# Designing a nanobody against ribosomal protein bS6c

The target is small ribosomal subunit protein bS6c from Galdieria.

Target sequence: MNIKQQQRRKFNDYETVYLIKPDLNEIQFLNLVQYLQQLLINNKAQNVVSKSKGKIKLSYTINNYNEATFIETSFIANGKVIEVFEKYLKENENILRYISFKKKFFYKE

Starting nanobody, numbered sequentially along the chain: QLQLVESGGGLVQAGGSMRLSCAASRNIADYPVGWHRQAPGKQRELVAKISGTDTVYADSVKGRFTISRDNTKNTVYLQMNSLKVEDTAVYYCAAWSKDVIRFYWGQGTQVTVSS

The predicted pose of the binder on its target:
């Protein structure tokens, strides 16, 4: 057992922004956001918080959409969780774009 | 700390009716509240939502289910009519804030529709 290798398995603060097609009805939208939050929680992410910026106008079209619903999700997780999350975002037809940021801030809660 | 408790589930024949209740531990008049269901092997899905006086329904339940609210009792109801076998699921009540999407869930109540 290598104690130093165990200490290198660290959780990081992540923020993922994703853009949802603007033409989802409210039921579809809430189901999608709820599912994404549960996906993170089921994979042991901590402190999952989502904020909606509402529909925003895009500075360029994506798949012929000129607007999208902007969701900002913050969570604490290891790299495996971010990989699972981003794979789902990439494969979901209702997600136009996504990007994740690893926060470099010093994490002294 | 918001707590939600569902009640009213049980066994009912297809074509029948049932009313579910969701009692909140505090005032939820300003919270969007939804009824969700989860059938075995399926994802949990929102079937009805009430926000203020506005109601929204999934296509699969429109015309059959009615969500309503009694703010004097901090209770939200789901009236389910013309029940079908495919409505069989555990039904969950949820509430969330508009600014921060954070769901508060009850423990669920089983609804079983027999043919």

All structures and binding effects described here are computed, and none has been measured.

## 1. K49->S

Problem: What happens when the binder's CDR2 lysine is shortened by the mutation K49->S?

Solution: The mutation is predicted to destabilize the complex greatly. K49 lies against target E26 and L30 and forms a salt bridge with E26. With serine, no reliable binding geometry emerges. Serine has neither the charge nor the reach of lysine, so it probably loses both the ion pair and the packing. The starting design remains the baseline.

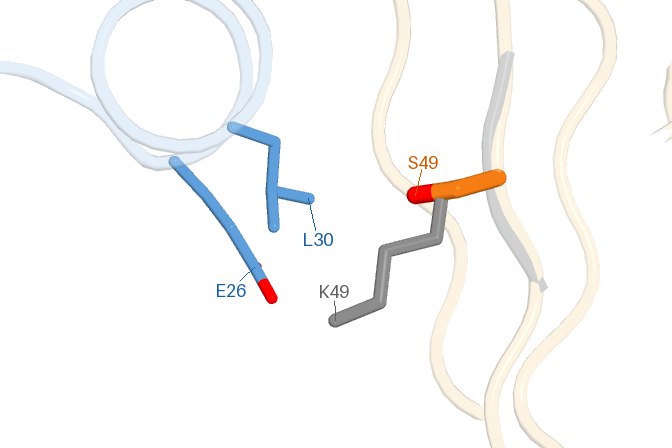
K49->S overlaid on the earlier pose near target E26 and L30, with the old side chain gray, the new one orange and target residues blue. Here and below, any dashes link polar atoms that lie close in one sampled model; only those that persist from model to model count as bonds in the text.

## 2. I101->L

Problem: How does the candidate I101->L fare, exchanging one isomer for another in the binder's CDR3?

Solution: Computed binding goes down sharply. I101 rests on target V33, makes a backbone hydrogen bond to Q37 and pairs its main chain with that of S50. The leucine candidate cannot be placed with confidence. Since size and hydrophobicity are preserved, shape is the likely issue: isoleucine branches next to the backbone, which favors the extended conformation used in strand pairing. I101 stays.

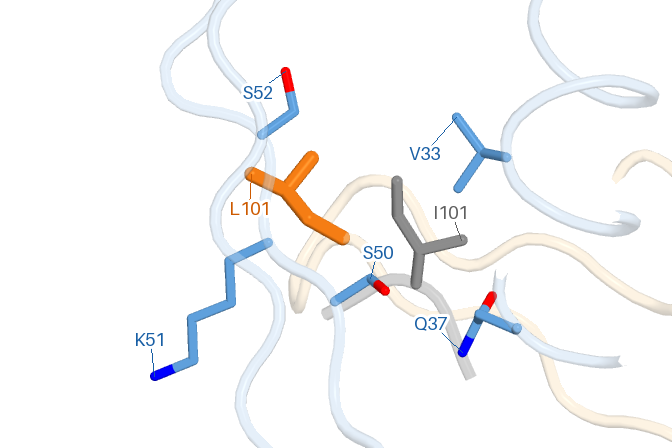
I101->L with target V33, Q37, S50, K51 and S52.

## 3. W96->R

Problem: What does W96->R do, replacing an aromatic CDR3 residue with a charged one?

Solution: It is predicted to be harmless, though no improvement. W96 packs against target L30, whereas arginine only grazes that leucine. This suggests that the ring's contact contributes little, or that arginine makes up for it in some unseen way. The baseline keeps W96.

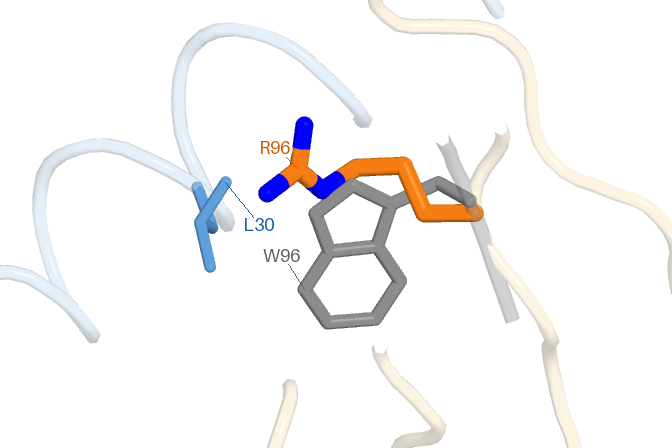
W96->R beside target L30.

## 4. V56->Y

Problem: How does binding respond to a larger, aromatic side chain in CDR2, V56->Y?

Solution: This candidate is predicted to bind far more weakly. V56 sits against E26 and I27 on the target's helix, and with tyrosine the binder has no dependable pose. The ring may be too bulky for a space that suits compact valine, which is retained.

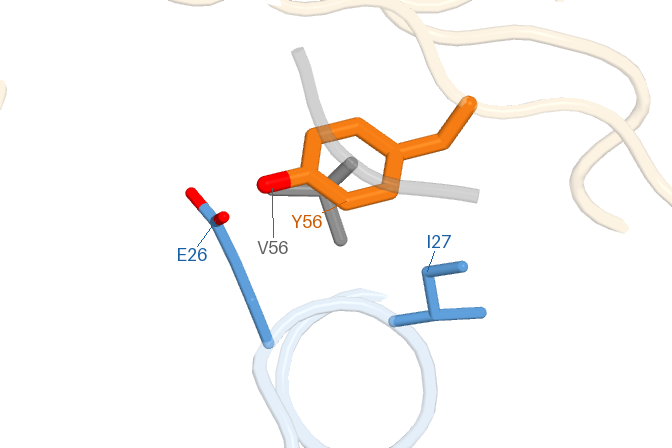
V56->Y with target E26 and I27.

## 5. F103->Y

Problem: What follows from adding a hydroxyl to a CDR3 ring with F103->Y?

Solution: The mutation is predicted to be very harmful. F103 lies against target Q34 and Q37, but the tyrosine candidate does not settle into a convincing complex. The hydroxyl may crowd the helix or become buried without a hydrogen-bond partner. The baseline is unchanged.

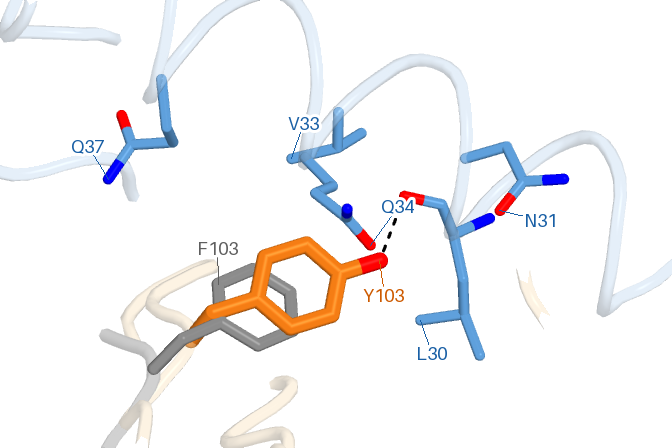
F103->Y with target L30, N31, V33, Q34 and Q37.

## 6. A58->Y

Problem: What is the effect of enlarging a small CDR2 residue through A58->Y?

Solution: Computed binding falls steeply. A58 only brushes target I27, and after the mutation the binder's placement becomes uncertain. A light contact need not mean there is room to spare, and tyrosine probably needs more space than this position offers. Alanine is kept.

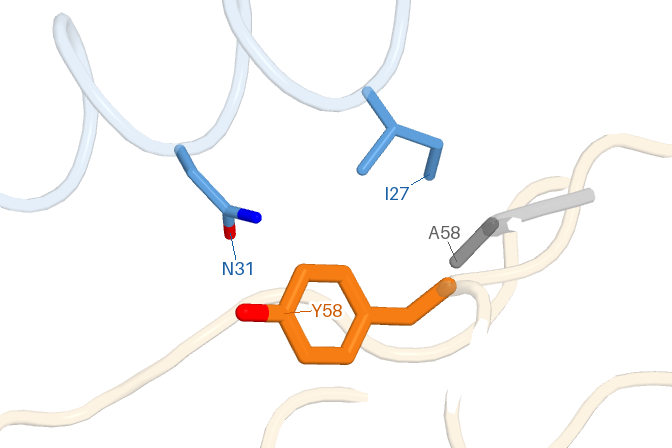
A58->Y near target I27 and N31.

## 7. D99->W

Problem: How does the complex respond when a CDR3 acid becomes a large aromatic residue, D99->W?

Solution: The mutation is predicted to stabilize the complex greatly. D99 makes only glancing contact with the target strand at S50, K51 and S52. W99 forms a main-chain hydrogen bond with the backbone of S52, and binder I101 gains packing against target F29.

Because the new bond joins two backbones, tryptophan's role in it must be indirect. It plausibly favors an extended loop more than aspartate does, seating CDR3 more closely along the strand. This candidate becomes the baseline.

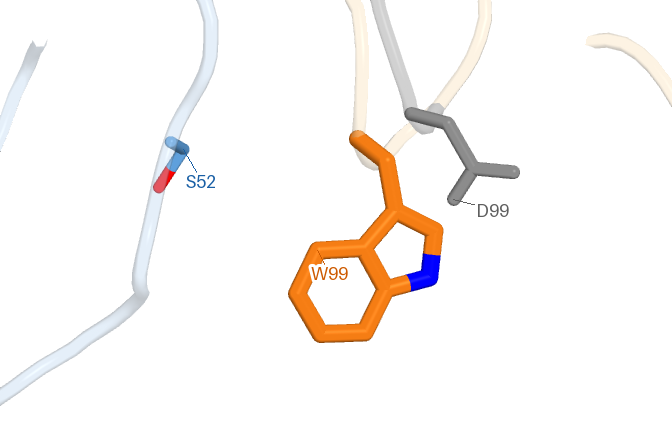
D99->W beside target S52.

## 8. I101->D

Problem: With W99 in place, what does a negative charge do in the CDR3 mutation I101->D?

Solution: Much weaker binding is predicted. In the baseline, I101 packs against target F29, V33 and S50 while keeping its backbone hydrogen bonds. Aspartate yields no trustworthy pose. A carboxylate is costly to remove from water and probably cannot replace a hydrocarbon against F29 and V33. Isoleucine remains.

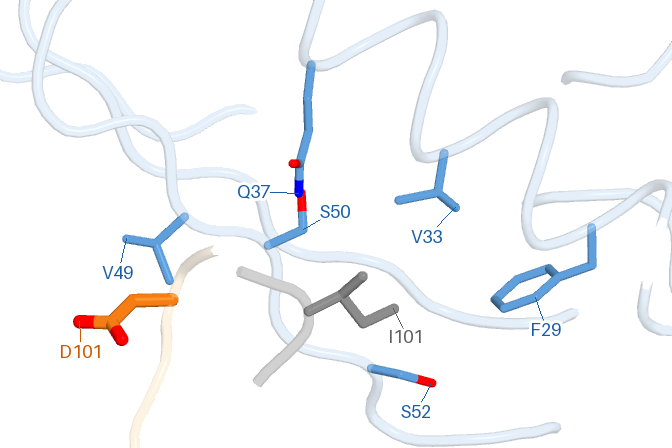
I101->D overlaid on the earlier pose, with target F29, V33, Q37, V49, S50 and S52.

## 9. A29->I

Problem: What does extra hydrophobic bulk in the binder's CDR1 do, as in A29->I?

Solution: Computed binding is essentially unchanged. Neither alanine nor isoleucine keeps up any contact with the target, so the added carbons apparently have nothing to pack against across the interface. The mutation is not carried forward.

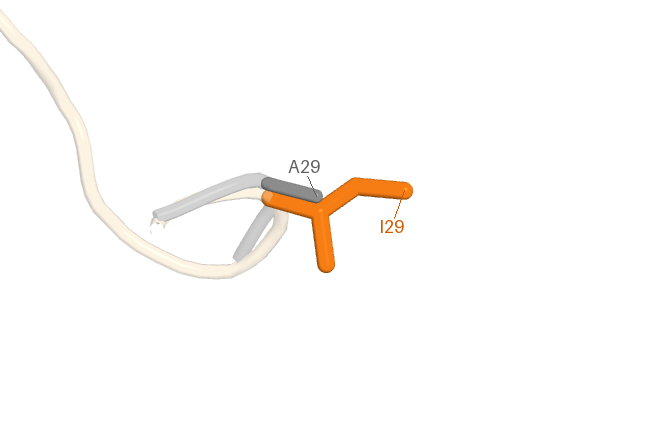
A29->I, with no target residue near enough to draw.

## 10. T53->S

Problem: How does removing a methyl group from CDR2 with T53->S affect the complex?

Solution: The mutation is predicted to be harmless and brings no gain. Binder T53 has no lasting contact with the target, and neither does serine, which fits the neutral result. The baseline retains threonine.

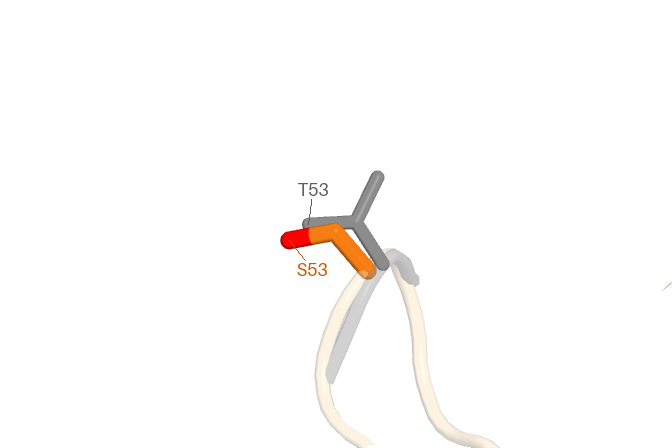
T53->S, with no target residue close enough to show.

## 11. F103->H

Problem: What happens with a smaller, more polar ring in CDR3, F103->H?

Solution: This is predicted to destabilize the complex severely. Phenylalanine packs against target Q34 and Q37, while histidine leaves the binding geometry unresolved. Glutamines have polar tips, but their methylene groups and flat amides can support a nonpolar ring. Together with the tyrosine result, this suggests that aromaticity alone is insufficient. F103 stays.

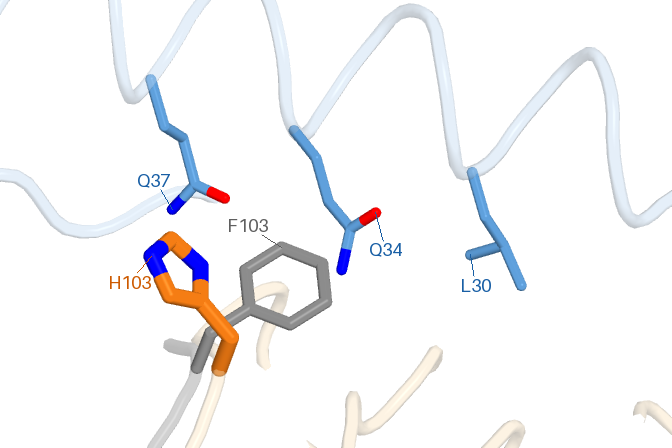
F103->H with target L30, Q34 and Q37.

## 12. V100->Y

Problem: How does V100->Y fare, placing a ring between the binder's W99 and I101?

Solution: Computed binding goes down by a large margin. V100 contacts target K51, and tyrosine reaches both V49 and K51, but binder I101 loses its packing against target F29. The larger side chain may shift the loop, trading a valuable hydrophobic contact for a less useful one. A mutation therefore has to be judged by its effect on neighbors too. Valine is kept.

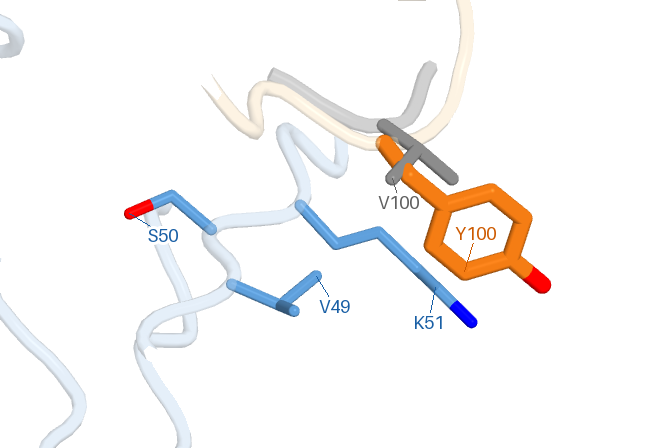
V100->Y with target V49, S50 and K51.

## 13. S97->R

Problem: What results from putting a long, positive side chain into CDR3 with S97->R?

Solution: The candidate is predicted to bind more tightly. Neither serine nor arginine touches the target consistently, but binder W99 now packs against target S52 in addition to their backbone hydrogen bond. Arginine may act indirectly by adjusting the loop, although the contacts do not reveal how. R97 joins W99 in the new baseline.

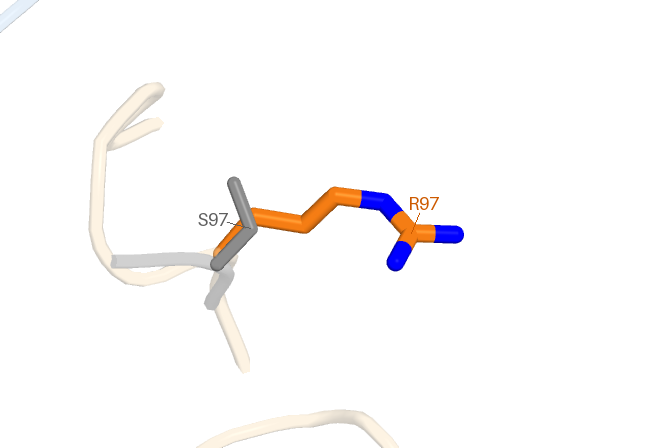
S97->R, with no target residue within drawing distance.

## 14. W99->E

Problem: With R97 present, what does the CDR3 mutation W99->E do?

Solution: It is predicted to be harmful. Tryptophan's packing and backbone hydrogen bond with target S52 give way to faint contacts with S50, K51 and S52, and binder V100 no longer packs against K51. Glutamate thus resembles the original aspartate, suggesting that acidic residues here hold the loop poorly against the strand. W99 is retained.

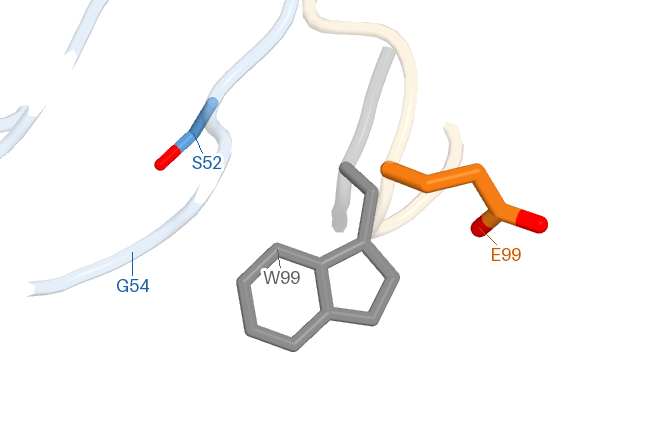
W99->E with target S52 and G54.

## 15. I101->T

Problem: How does I101->T perform, keeping a branch next to the CDR3 backbone while introducing a hydroxyl?

Solution: Predicted binding is far weaker. Isoleucine contacts target F29, V33 and S50, whereas the threonine candidate finds no well-defined position. Branching alone is evidently not enough, and the site probably also requires isoleucine's larger nonpolar surface. The baseline stands.

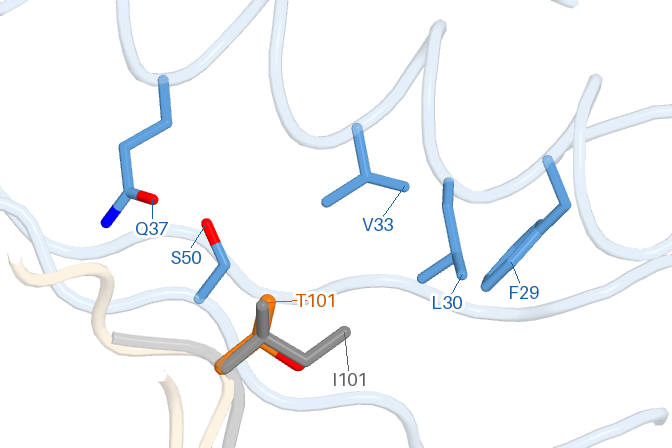
I101->T with target F29, L30, V33, Q37 and S50.

## 16. R102->L

Problem: What is the result of exchanging a charged CDR3 residue for a hydrophobic one, R102->L?

Solution: Computed binding goes down. R102 packs against V49 on the target strand, while leucine loses that contact and only skims V48. Arginine's long, flexible chain can supply nonpolar packing, and the shorter, branched leucine may be unable to reach the same spot. R102 stays.

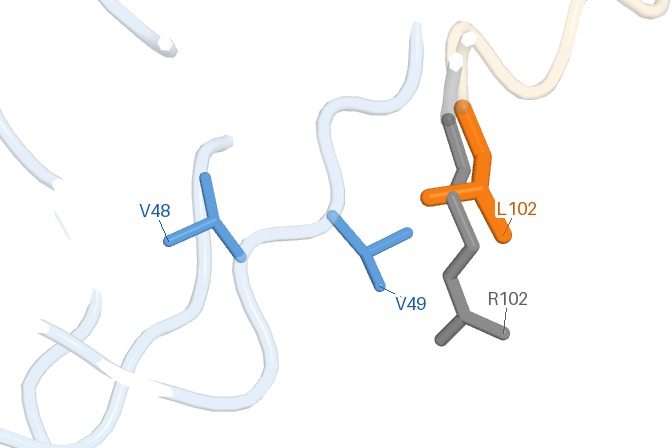
R102->L with target V48 and V49.

## 17. F103->E

Problem: What happens when F103->E replaces a CDR3 ring with a carboxylate?

Solution: A large destabilization of the complex is predicted. The ring that lay on target Q34 and Q37 is gone, and no credible pose is found. Glutamate could in principle hydrogen-bond to glutamine, but this result, like those for tyrosine and histidine, points to a preference for nonpolar packing. The baseline keeps phenylalanine.

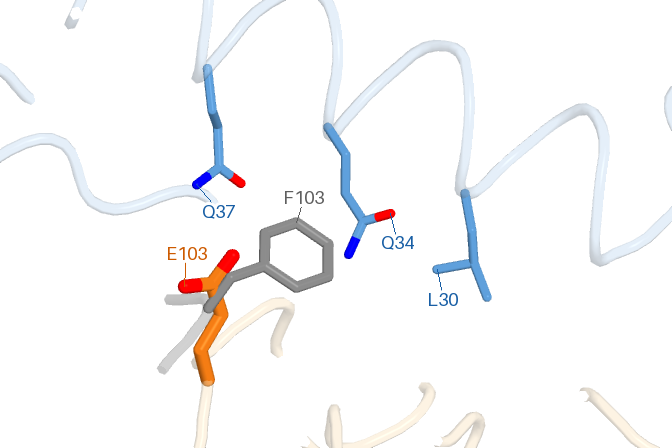
F103->E with target L30, Q34 and Q37.

## 18. I101->N

Problem: How does a neutral amide behave in the CDR3 mutation I101->N?

Solution: It is predicted to be highly harmful. Where isoleucine fits against target F29, V33 and S50, asparagine gives no reliable arrangement. Charge therefore seems unlikely to be the whole explanation for the aspartate result. All the substitutions here are consistent with a need for both hydrophobicity and isoleucine's shape. I101 is kept.

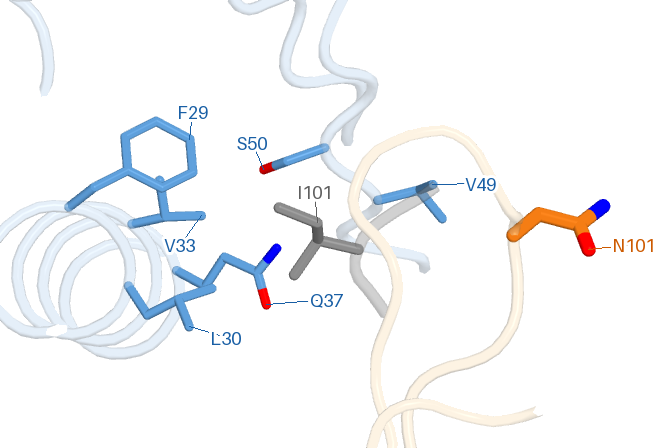
I101->N overlaid on the earlier pose, with target F29, L30, V33, Q37, V49 and S50.

## What the target wants from a binder

The best design carries D99->W and S97->R, and is predicted to bind far more tightly than the starting nanobody, with a confidently modelled interface.

Final sequence: QLQLVESGGGLVQAGGSMRLSCAASRNIADYPVGWHRQAPGKQRELVAKISGTDTVYADSVKGRFTISRDNTKNTVYLQMNSLKVEDTAVYYCAAWRKWVIRFYWGQGTQVTVSS

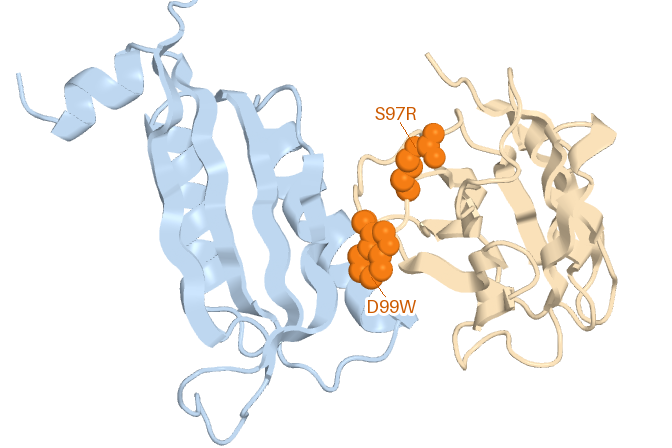
The whole final complex, with the target pale blue, the binder pale orange and the mutated side chains R97 and W99 as orange spheres.

The predictions favor a binder that engages both a helix and a strand of the target. Binder I101 links the two, packing on F29 and V33 in the helix and pairing its backbone with S50 in the strand. Isoleucine is strongly preferred over leucine, threonine, asparagine and aspartate.

Along the helix, the predictions favor a long, positive K49 opposite target E26, compact residues at binder positions 56 and 58 near target I27, and the nonpolar ring of F103 against target Q34 and Q37. Binder framework residues Q43, L46 and W105 also contact the helix, but their preferences are untested.

Along the strand, the favored arrangement is binder W99 against target S52, V100 against K51 and R102 against V49, with R97 apparently helping indirectly. The mutations tried at binder positions 29, 53 and 96 make little computed difference.

Beyond preserving I101, the predictions argue against serine at binder position 49, tyrosine at 56, 58 or 100, an acid at 99, leucine at 102 and more polar replacements for F103.